Substitutions in an antibody Fv against HU-beta

The target was the DNA-binding protein HU-beta from Actinomycetes: MSTIAGLEQGRVSRREFVQRVARRGKLPLGVTQQVYDAFIEELIDLVSQGNKVTLTGFGRFYPQEHKGHRVRFADGDGSMQIDDYTVLKFSATRAVNRSVAGS

The starting Fv, numbered sequentially along each chain, was: VH: QVQLVESGPGRVKPSQTLSLTCTVSGDSISKKYNEWNWIRQPAGKELEWIGRIYSDGYTEYNPSLKSRVTISVDRSKNEFSLTLNSVTAADTAVYFCGRSHDDDSIGYWGQGTLVTVSS VL: AIQMTQSPSTLSASVGDRVTITCRASQDIEIYLAWYQQKPGKAPKLLIYDADSLQSGVPTRFSGSGSGTEFTLTISSLQPDDFASYYCQQDYFDSTFGRGTKVEIK

Folding the sequences together gives this model.
Amino acid sequence: MSTIAGLEQGRVSRREFVQRVARRGKLPLGVTQQVYDAFIEELIDLVSQGNKVTLTGFGRFYPQEHKGHRVRFADGDGSMQIDDYTVLKFSATRAVNRSVAGS
Amino acid sequence: QVQLVESGPGRVKPSQTLSLTCTVSGDSISKKYNEWNWIRQPAGKELEWIGRIYSDGYTEYNPSLKSRVTISVDRSKNEFSLTLNSVTAADTAVYFCGRSHDDDSIGYWGQGTLVTVSS
Amino acid sequence: AIQMTQSPSTLSASVGDRVTITCRASQDIEIYLAWYQQKPGKAPKLLIYDADSLQSGVPTRFSGSGSGTEFTLTISSLQPDDFASYYCQQDYFDSTFGRGTKVEIK
């Protein structure tokens, strides 16, 4: 969020986002906040269990595994082990990417 | 159960236009996130994706065919169509229509129809 | 267009064998990779979507793996019904099929 000399552009806060969702859905703000919190918590729980999660019309979350390997130092006097790890990835649908590109 | 059936002429003369129709039952052609595909396979050769049309009318075509191909929908008949211009013997193949959904793979296929390009 | 290199082109195997088929994409396609089975005179049948997700009704002896540029279809114990041709398909922007792998009886 930090920007040059107090300028802040192109950012939408959680508060503003929830307000906009409530207006779009014609729903009370309090109900909308509860649904937002539940949505985020459930999504995190499912992806933390290793699931692929598809949000129809938006995209999908999936785990990407990286195999461990040994890295040698450039000067040749040692090495270290990089263990297996998993990164959570998101891929938007083709339609969403098309919309984002301004088409 | 979604079903797709290809129809059209079995023979087309060189330099003319190939036109095929896929009739869809068990789902609406206009349903959001449905994607309607055309695929072909020359005898004994690999599958070739021709293109697709989205429920909103947006089309994507195989770059090698783009200059000759048009895919369109007829919402009132629940059908989508393939038009391939200026055909040659190389366009002889079994043509399949198929449905995918929201960037998913093609889970529903028609039985295929053979189109032969010959004099 | 994204090129798909599928190997091997032909594979001879016996019932009960473990079969592995590989597809390599010319660029990163994330998980936009499907596997199809096709028997002569029939339309392809979807086996695996999103690289490793099993289509409903497909036997669990079929599995997929990979992401990015390298993908594998495995049949853990080949059955008589599995002698067929297999194709991968990328669907990242446009769509491209691999050239296929014919699995034949040894």

All structures and binding outcomes here were predicted by computer rather than measured.

The first candidate, heavy-chain Arg52Val + light-chain Glu30Phe, was predicted to bind worse than the starting design, which served as the baseline. Arg52, in CDR-H2, had lain against the target's Arg94 despite their shared charge, and Glu30, in CDR-L1, had hydrogen-bonded to the target's Ser91. Phenylalanine cannot make that bond, and valine has little reach. The new complex could not be modelled reliably, however, so neither substitution could be singled out.

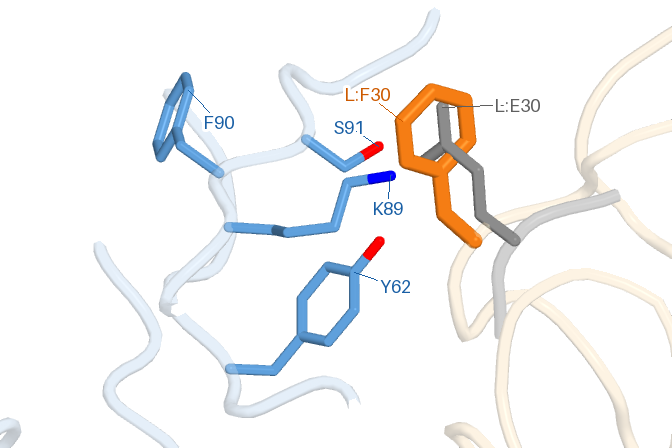
Light-chain Glu30Phe is shown near target Tyr62, Lys89, Phe90 and Ser91, with the old side chain gray, the new one orange and the target's residues blue. Only one of the repeated predictions is pictured each time, with dashes for its possible hydrogen bonds; the text counts only contacts that most of the models share.

Heavy-chain Tyr58His + Gly107Asp was predicted to be neutral. In CDR-H2, histidine rested against the target's helical Arg98 as tyrosine had, suggesting that a smaller ring would serve. Position 107, in CDR-H3, made no lasting contact in either form. Elsewhere, light-chain Tyr32 settled against target Ser91, and light-chain Ser67 lost its hydrogen bond to target Gln64. The baseline stayed as it was.

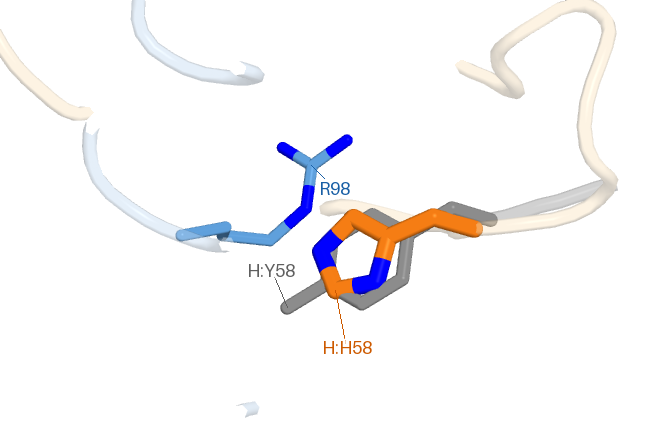
Heavy-chain Tyr58His is shown beside target Arg98.

Predicted affinity was lower for heavy-chain Tyr33Glu + light-chain Asp91Gly, and the pair was dropped. The CDR-H1 tyrosine had covered the target's loop at Thr56 and Gly57, while the CDR-L3 aspartate had held target Arg94 through a salt bridge and a backbone hydrogen bond. Losing either the ring or the complementary charge could have been costly, but no trustworthy model of the complex emerged to distinguish them.

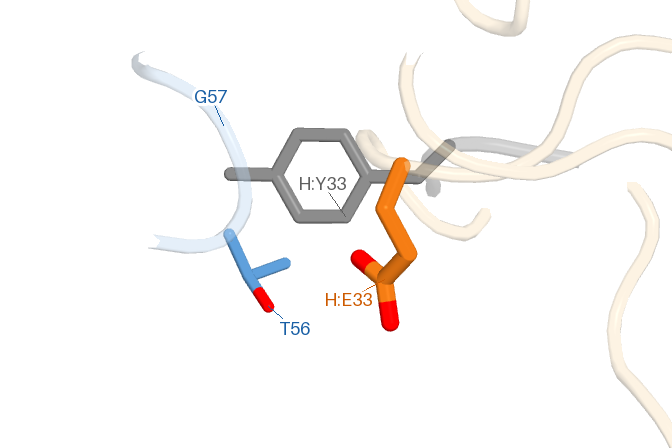
Heavy-chain Tyr33Glu is shown with target Thr56 and Gly57.

Light-chain Ile31Gly + Ser53Ala left predicted affinity about the same and was not kept. Ile31, in CDR-L1, had leaned on the target's Tyr62, and Ser53, in CDR-L2, had hydrogen-bonded to the target's Lys52. Neither replacement kept a steady contact. Heavy-chain Arg52 and light-chain Asp50 also eased away from target Arg94 and Arg60, respectively, and the bond to target Gln64 disappeared. These contacts apparently contributed little.

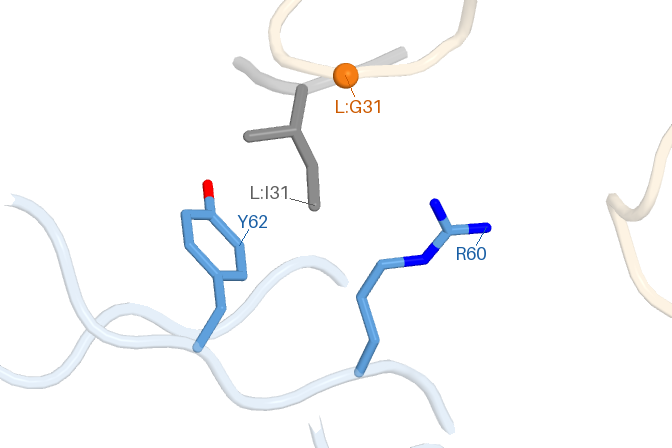
Light-chain Ile31Gly is shown near target Arg60 and Tyr62.

Light-chain Tyr92Gly was computed to be neutral, leaving the baseline unchanged. This CDR-L3 position only grazed the target's Arg94 with or without its ring, which probably explained the tolerance. Heavy-chain Asp103 gained a backbone hydrogen bond with target Arg60, while light-chain Ser67 again released target Gln64.

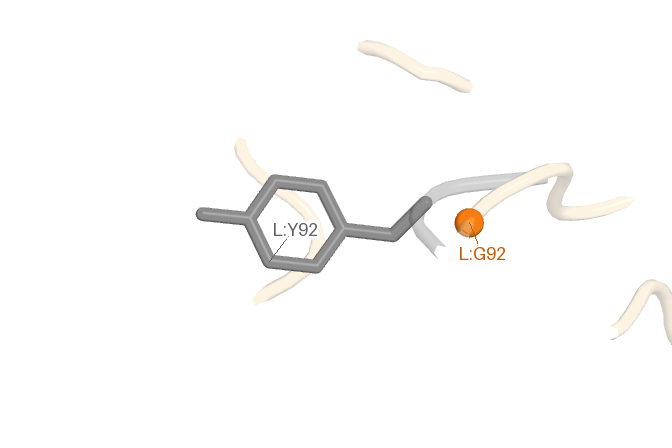
Light-chain Tyr92Gly is shown with no target residue close enough to be drawn.

Heavy-chain Ser105Gly + light-chain Phe93Ile was predicted to bind better and became the baseline. Position 105, in CDR-H3, had no stable target contact before or after, and isoleucine gave up the faint contact that Phe93, in CDR-L3, had made with target Arg94. The gains lay elsewhere: heavy-chain Asp102 formed a salt bridge with target Arg60, and light-chain Tyr32 closed against target Ser91. The effect was presumably indirect, perhaps a resettling of the loops, and could not be assigned to either substitution alone.

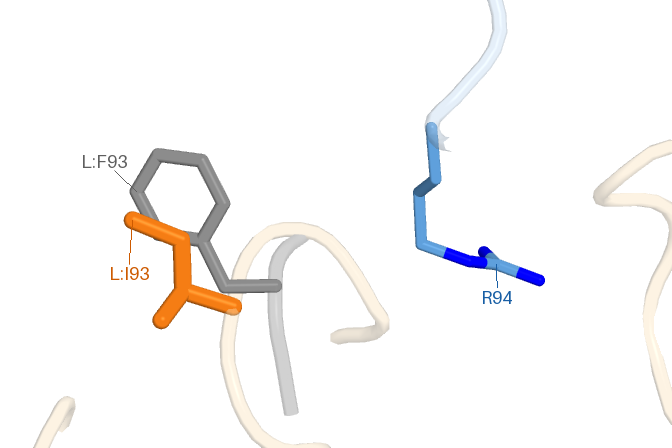
Light-chain Phe93Ile is shown near target Arg94.

On this baseline, heavy-chain Tyr58Phe made no appreciable difference to predicted binding and was not retained. Phenylalanine lay against the target's Arg98 just as tyrosine had. Together with the earlier histidine, this suggested that a flat ring could support the arginine without the hydroxyl.

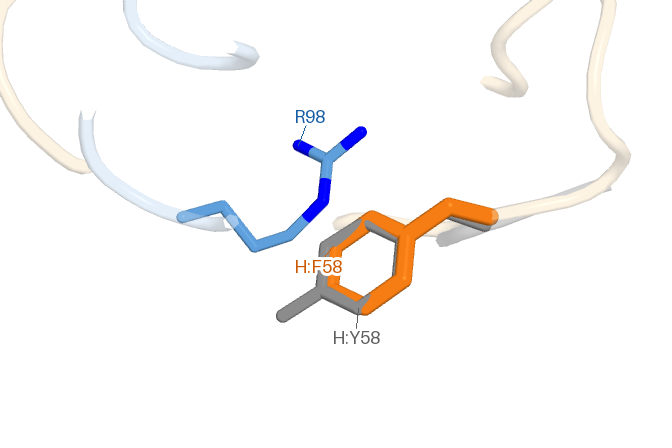
Heavy-chain Tyr58Phe is shown beside target Arg98.

Heavy-chain Asp102Asn was predicted to be neutral, so the aspartate stayed. In CDR-H3, asparagine preserved the contact with target Thr56, the hydrogen bond to the backbone of target Gly57 and the backbone hydrogen bond with target Arg60. The salt bridge to Arg60 was lost, as was the packing of light-chain Tyr32 against target Ser91. Shape and hydrogen bonding therefore seemed to matter more here than charge.

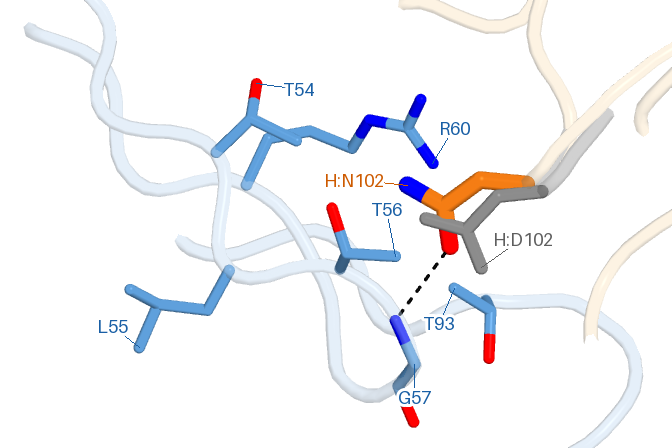
Heavy-chain Asp102Asn is shown among target Thr54, Leu55, Thr56, Gly57, Arg60 and Thr93.

Heavy-chain Asp103Leu was computed to be strongly unfavorable and was discarded. This CDR-H3 aspartate had nestled against the target's Thr93 and Arg94, engaging both the backbone and the charged side chain of the arginine. Leucine could do neither and lay instead against target Gly59, Arg60 and Thr93. Neighboring heavy-chain Asp102 also lost its polar bonds with Arg60, and a new contact between light-chain Ile31 and target Ser91 did not compensate. The carboxylate appeared to anchor the loop to the target's helix.

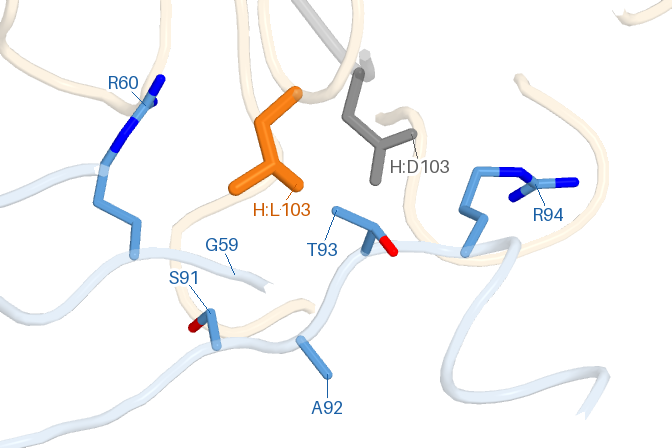
Heavy-chain Asp103Leu is shown among target Gly59, Arg60, Ser91, Ala92, Thr93 and Arg94.

Light-chain Glu30Thr + Ile31Arg was predicted to be deleterious and was not carried forward. The shorter threonine lost glutamate's hydrogen bond to target Ser91 and only brushed that residue and target Tyr62. Arginine kept isoleucine's contact with Tyr62, lost the one with target Arg60, and brought positive charge close to target Lys52. Light-chain Asp50 gained a salt bridge to that lysine, but the heavy-chain Asp102 salt bridge and light-chain Tyr32 packing were lost. Either the missing hydrogen bond or charge repulsion could have been responsible.

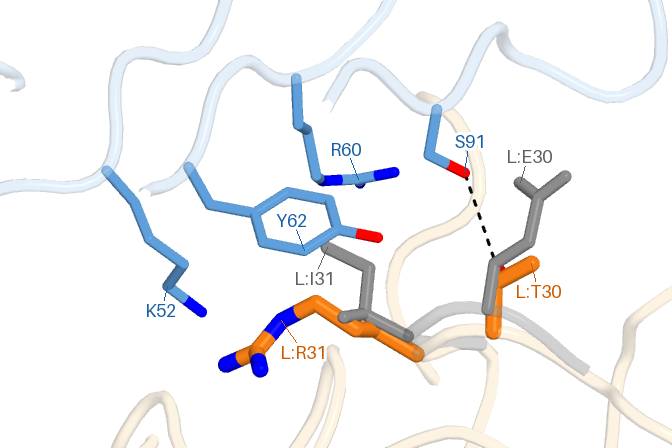
Light-chain Glu30Thr + Ile31Arg is shown with target Lys52, Arg60, Tyr62 and Ser91.

With heavy-chain Tyr33Phe, predicted affinity was essentially unchanged, and the baseline stood. The ring still covered target Thr56 and Gly57, although light-chain Tyr32 slipped away from target Ser91. The hydroxyl seemed dispensable for this contact.

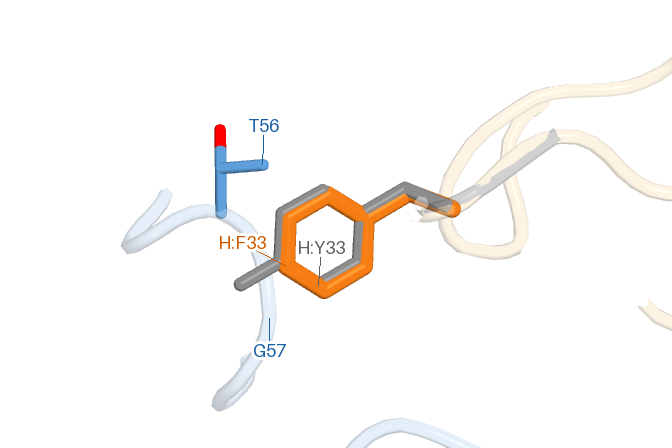
Heavy-chain Tyr33Phe is shown with target Thr56 and Gly57.

Light-chain Ile31Phe + Tyr92Phe was predicted to bind worse and was set aside. Phe31 extended isoleucine's contacts with target Arg60 and Tyr62 to include Lys52 and Ser91, while position 92 remained at the fringe of target Arg94. Light-chain Tyr32 gained a hydrogen bond to Ser91, but heavy-chain Asp102 lost its salt bridge, and light-chain Ser53 and Ser67 lost their hydrogen bonds to target Lys52 and Gln64. Since position 92 had tolerated glycine, crowding at 31 was the likelier cause, though it was not tested alone.

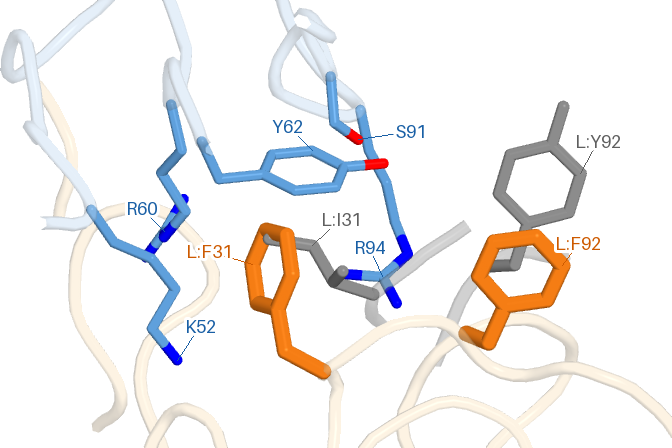
Light-chain Ile31Phe + Tyr92Phe is shown with target Lys52, Arg60, Tyr62, Ser91 and Arg94.

Predicted affinity was higher with light-chain Tyr32Arg, which joined the baseline. The CDR-L1 tyrosine had rested against target Ser91 and hydrogen-bonded to the backbone of target Ala92. Arginine kept the bond to Ala92 and made one to Ser91. A long, flexible donor may have fitted this strand well enough to outweigh the nearby positive charges of target Arg60 and Arg94, which acidic binder residues probably helped to offset.

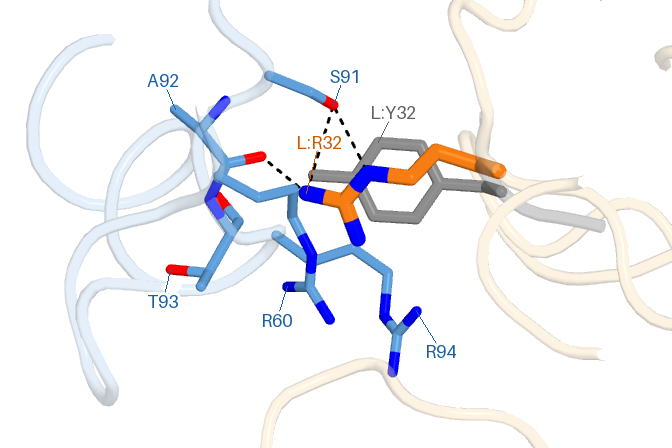
Light-chain Tyr32Arg is shown among target Arg60, Ser91, Ala92, Thr93 and Arg94.

Heavy-chain Tyr33Phe + light-chain Arg32Trp was computed to be neutral against the new baseline and was not adopted. Phe33 again preserved the contact with target Thr56 and Gly57. Tryptophan gave up arginine's hydrogen bonds, but removed the like-charge pairing and spread across target Arg60, Ser91, Ala92 and Thr93, while light-chain Ile31 also reached Ser91. Broad packing could apparently stand in for the polar bonds, so positive charge did not seem to be required at position 32.

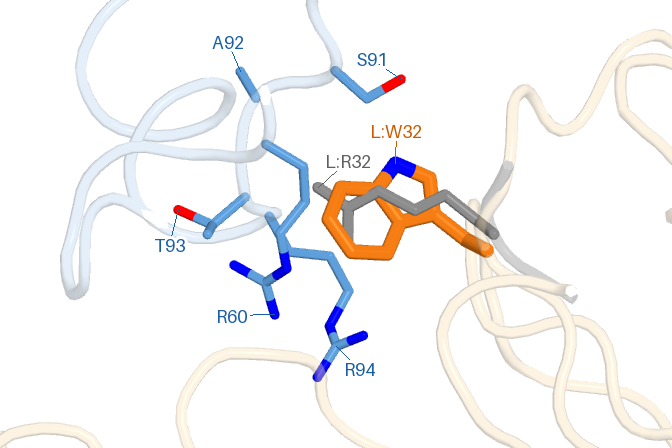
Light-chain Arg32Trp is shown among target Arg60, Ser91, Ala92, Thr93 and Arg94.

Predicted affinity was far lower for heavy-chain Asp102Leu, and it was rejected. Leucine kept the contact with target Thr56 and the backbone hydrogen bond with target Arg60, but could not bond to the backbone of target Gly57. Heavy-chain Glu60 also lost its salt bridge to target Arg98. Because asparagine had preserved the Gly57 bond and been tolerated, the loss of that polar interaction was the most plausible explanation.

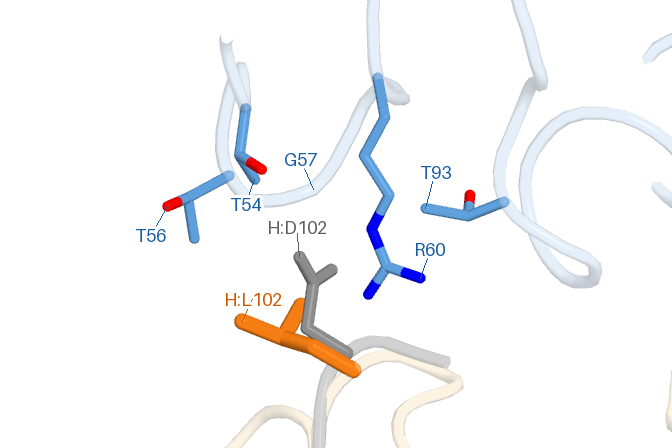
Heavy-chain Asp102Leu is shown among target Thr54, Thr56, Gly57, Arg60 and Thr93.

The best design thus carried heavy-chain Ser105Gly and light-chain Tyr32Arg + Phe93Ile. It was predicted to bind far better than the start, with moderate confidence in the modelled interface.

Its sequence was: VH: QVQLVESGPGRVKPSQTLSLTCTVSGDSISKKYNEWNWIRQPAGKELEWIGRIYSDGYTEYNPSLKSRVTISVDRSKNEFSLTLNSVTAADTAVYFCGRSHDDDGIGYWGQGTLVTVSS VL: AIQMTQSPSTLSASVGDRVTITCRASQDIEIRLAWYQQKPGKAPKLLIYDADSLQSGVPTRFSGSGSGTEFTLTISSLQPDDFASYYCQQDYIDSTFGRGTKVEIK

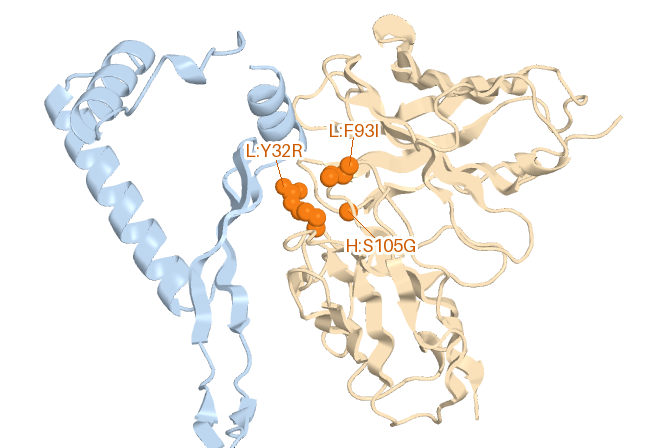
The final complex is shown with the target pale blue, the binder pale orange and the side chains that differ from the start as orange spheres.

Overall, the predictions favored an acidic surface facing this basic target. In the final model, heavy-chain Glu35, Glu60 and Asp103 and light-chain Asp91 paired with target Arg94. Heavy-chain Asp56 and Glu60 met target Arg98, heavy-chain Asp104 and light-chain Asp50 met target Arg60, and light-chain Asp52 met target Lys52, although most of these pairs went untested. The clearest preferences were in CDR-H3, for aspartate at 103 and a small polar side chain, aspartate or asparagine, at 102.

The predictions also favored arginine or tryptophan at light-chain 32, against target Ser91 and Ala92, and accepted rings without hydroxyls at heavy-chain 33 and 58. Heavy-chain Gly105 and light-chain Ile93 were favored as a pair. Above all, the predictions argued against leucine at heavy-chain 102 or 103. More tentatively, since the evidence came from paired substitutions, they discouraged bulky or basic residues at light-chain 31 and the removal of heavy-chain Arg52, the ring at heavy-chain 33, or the acids at light-chain 30 and 91.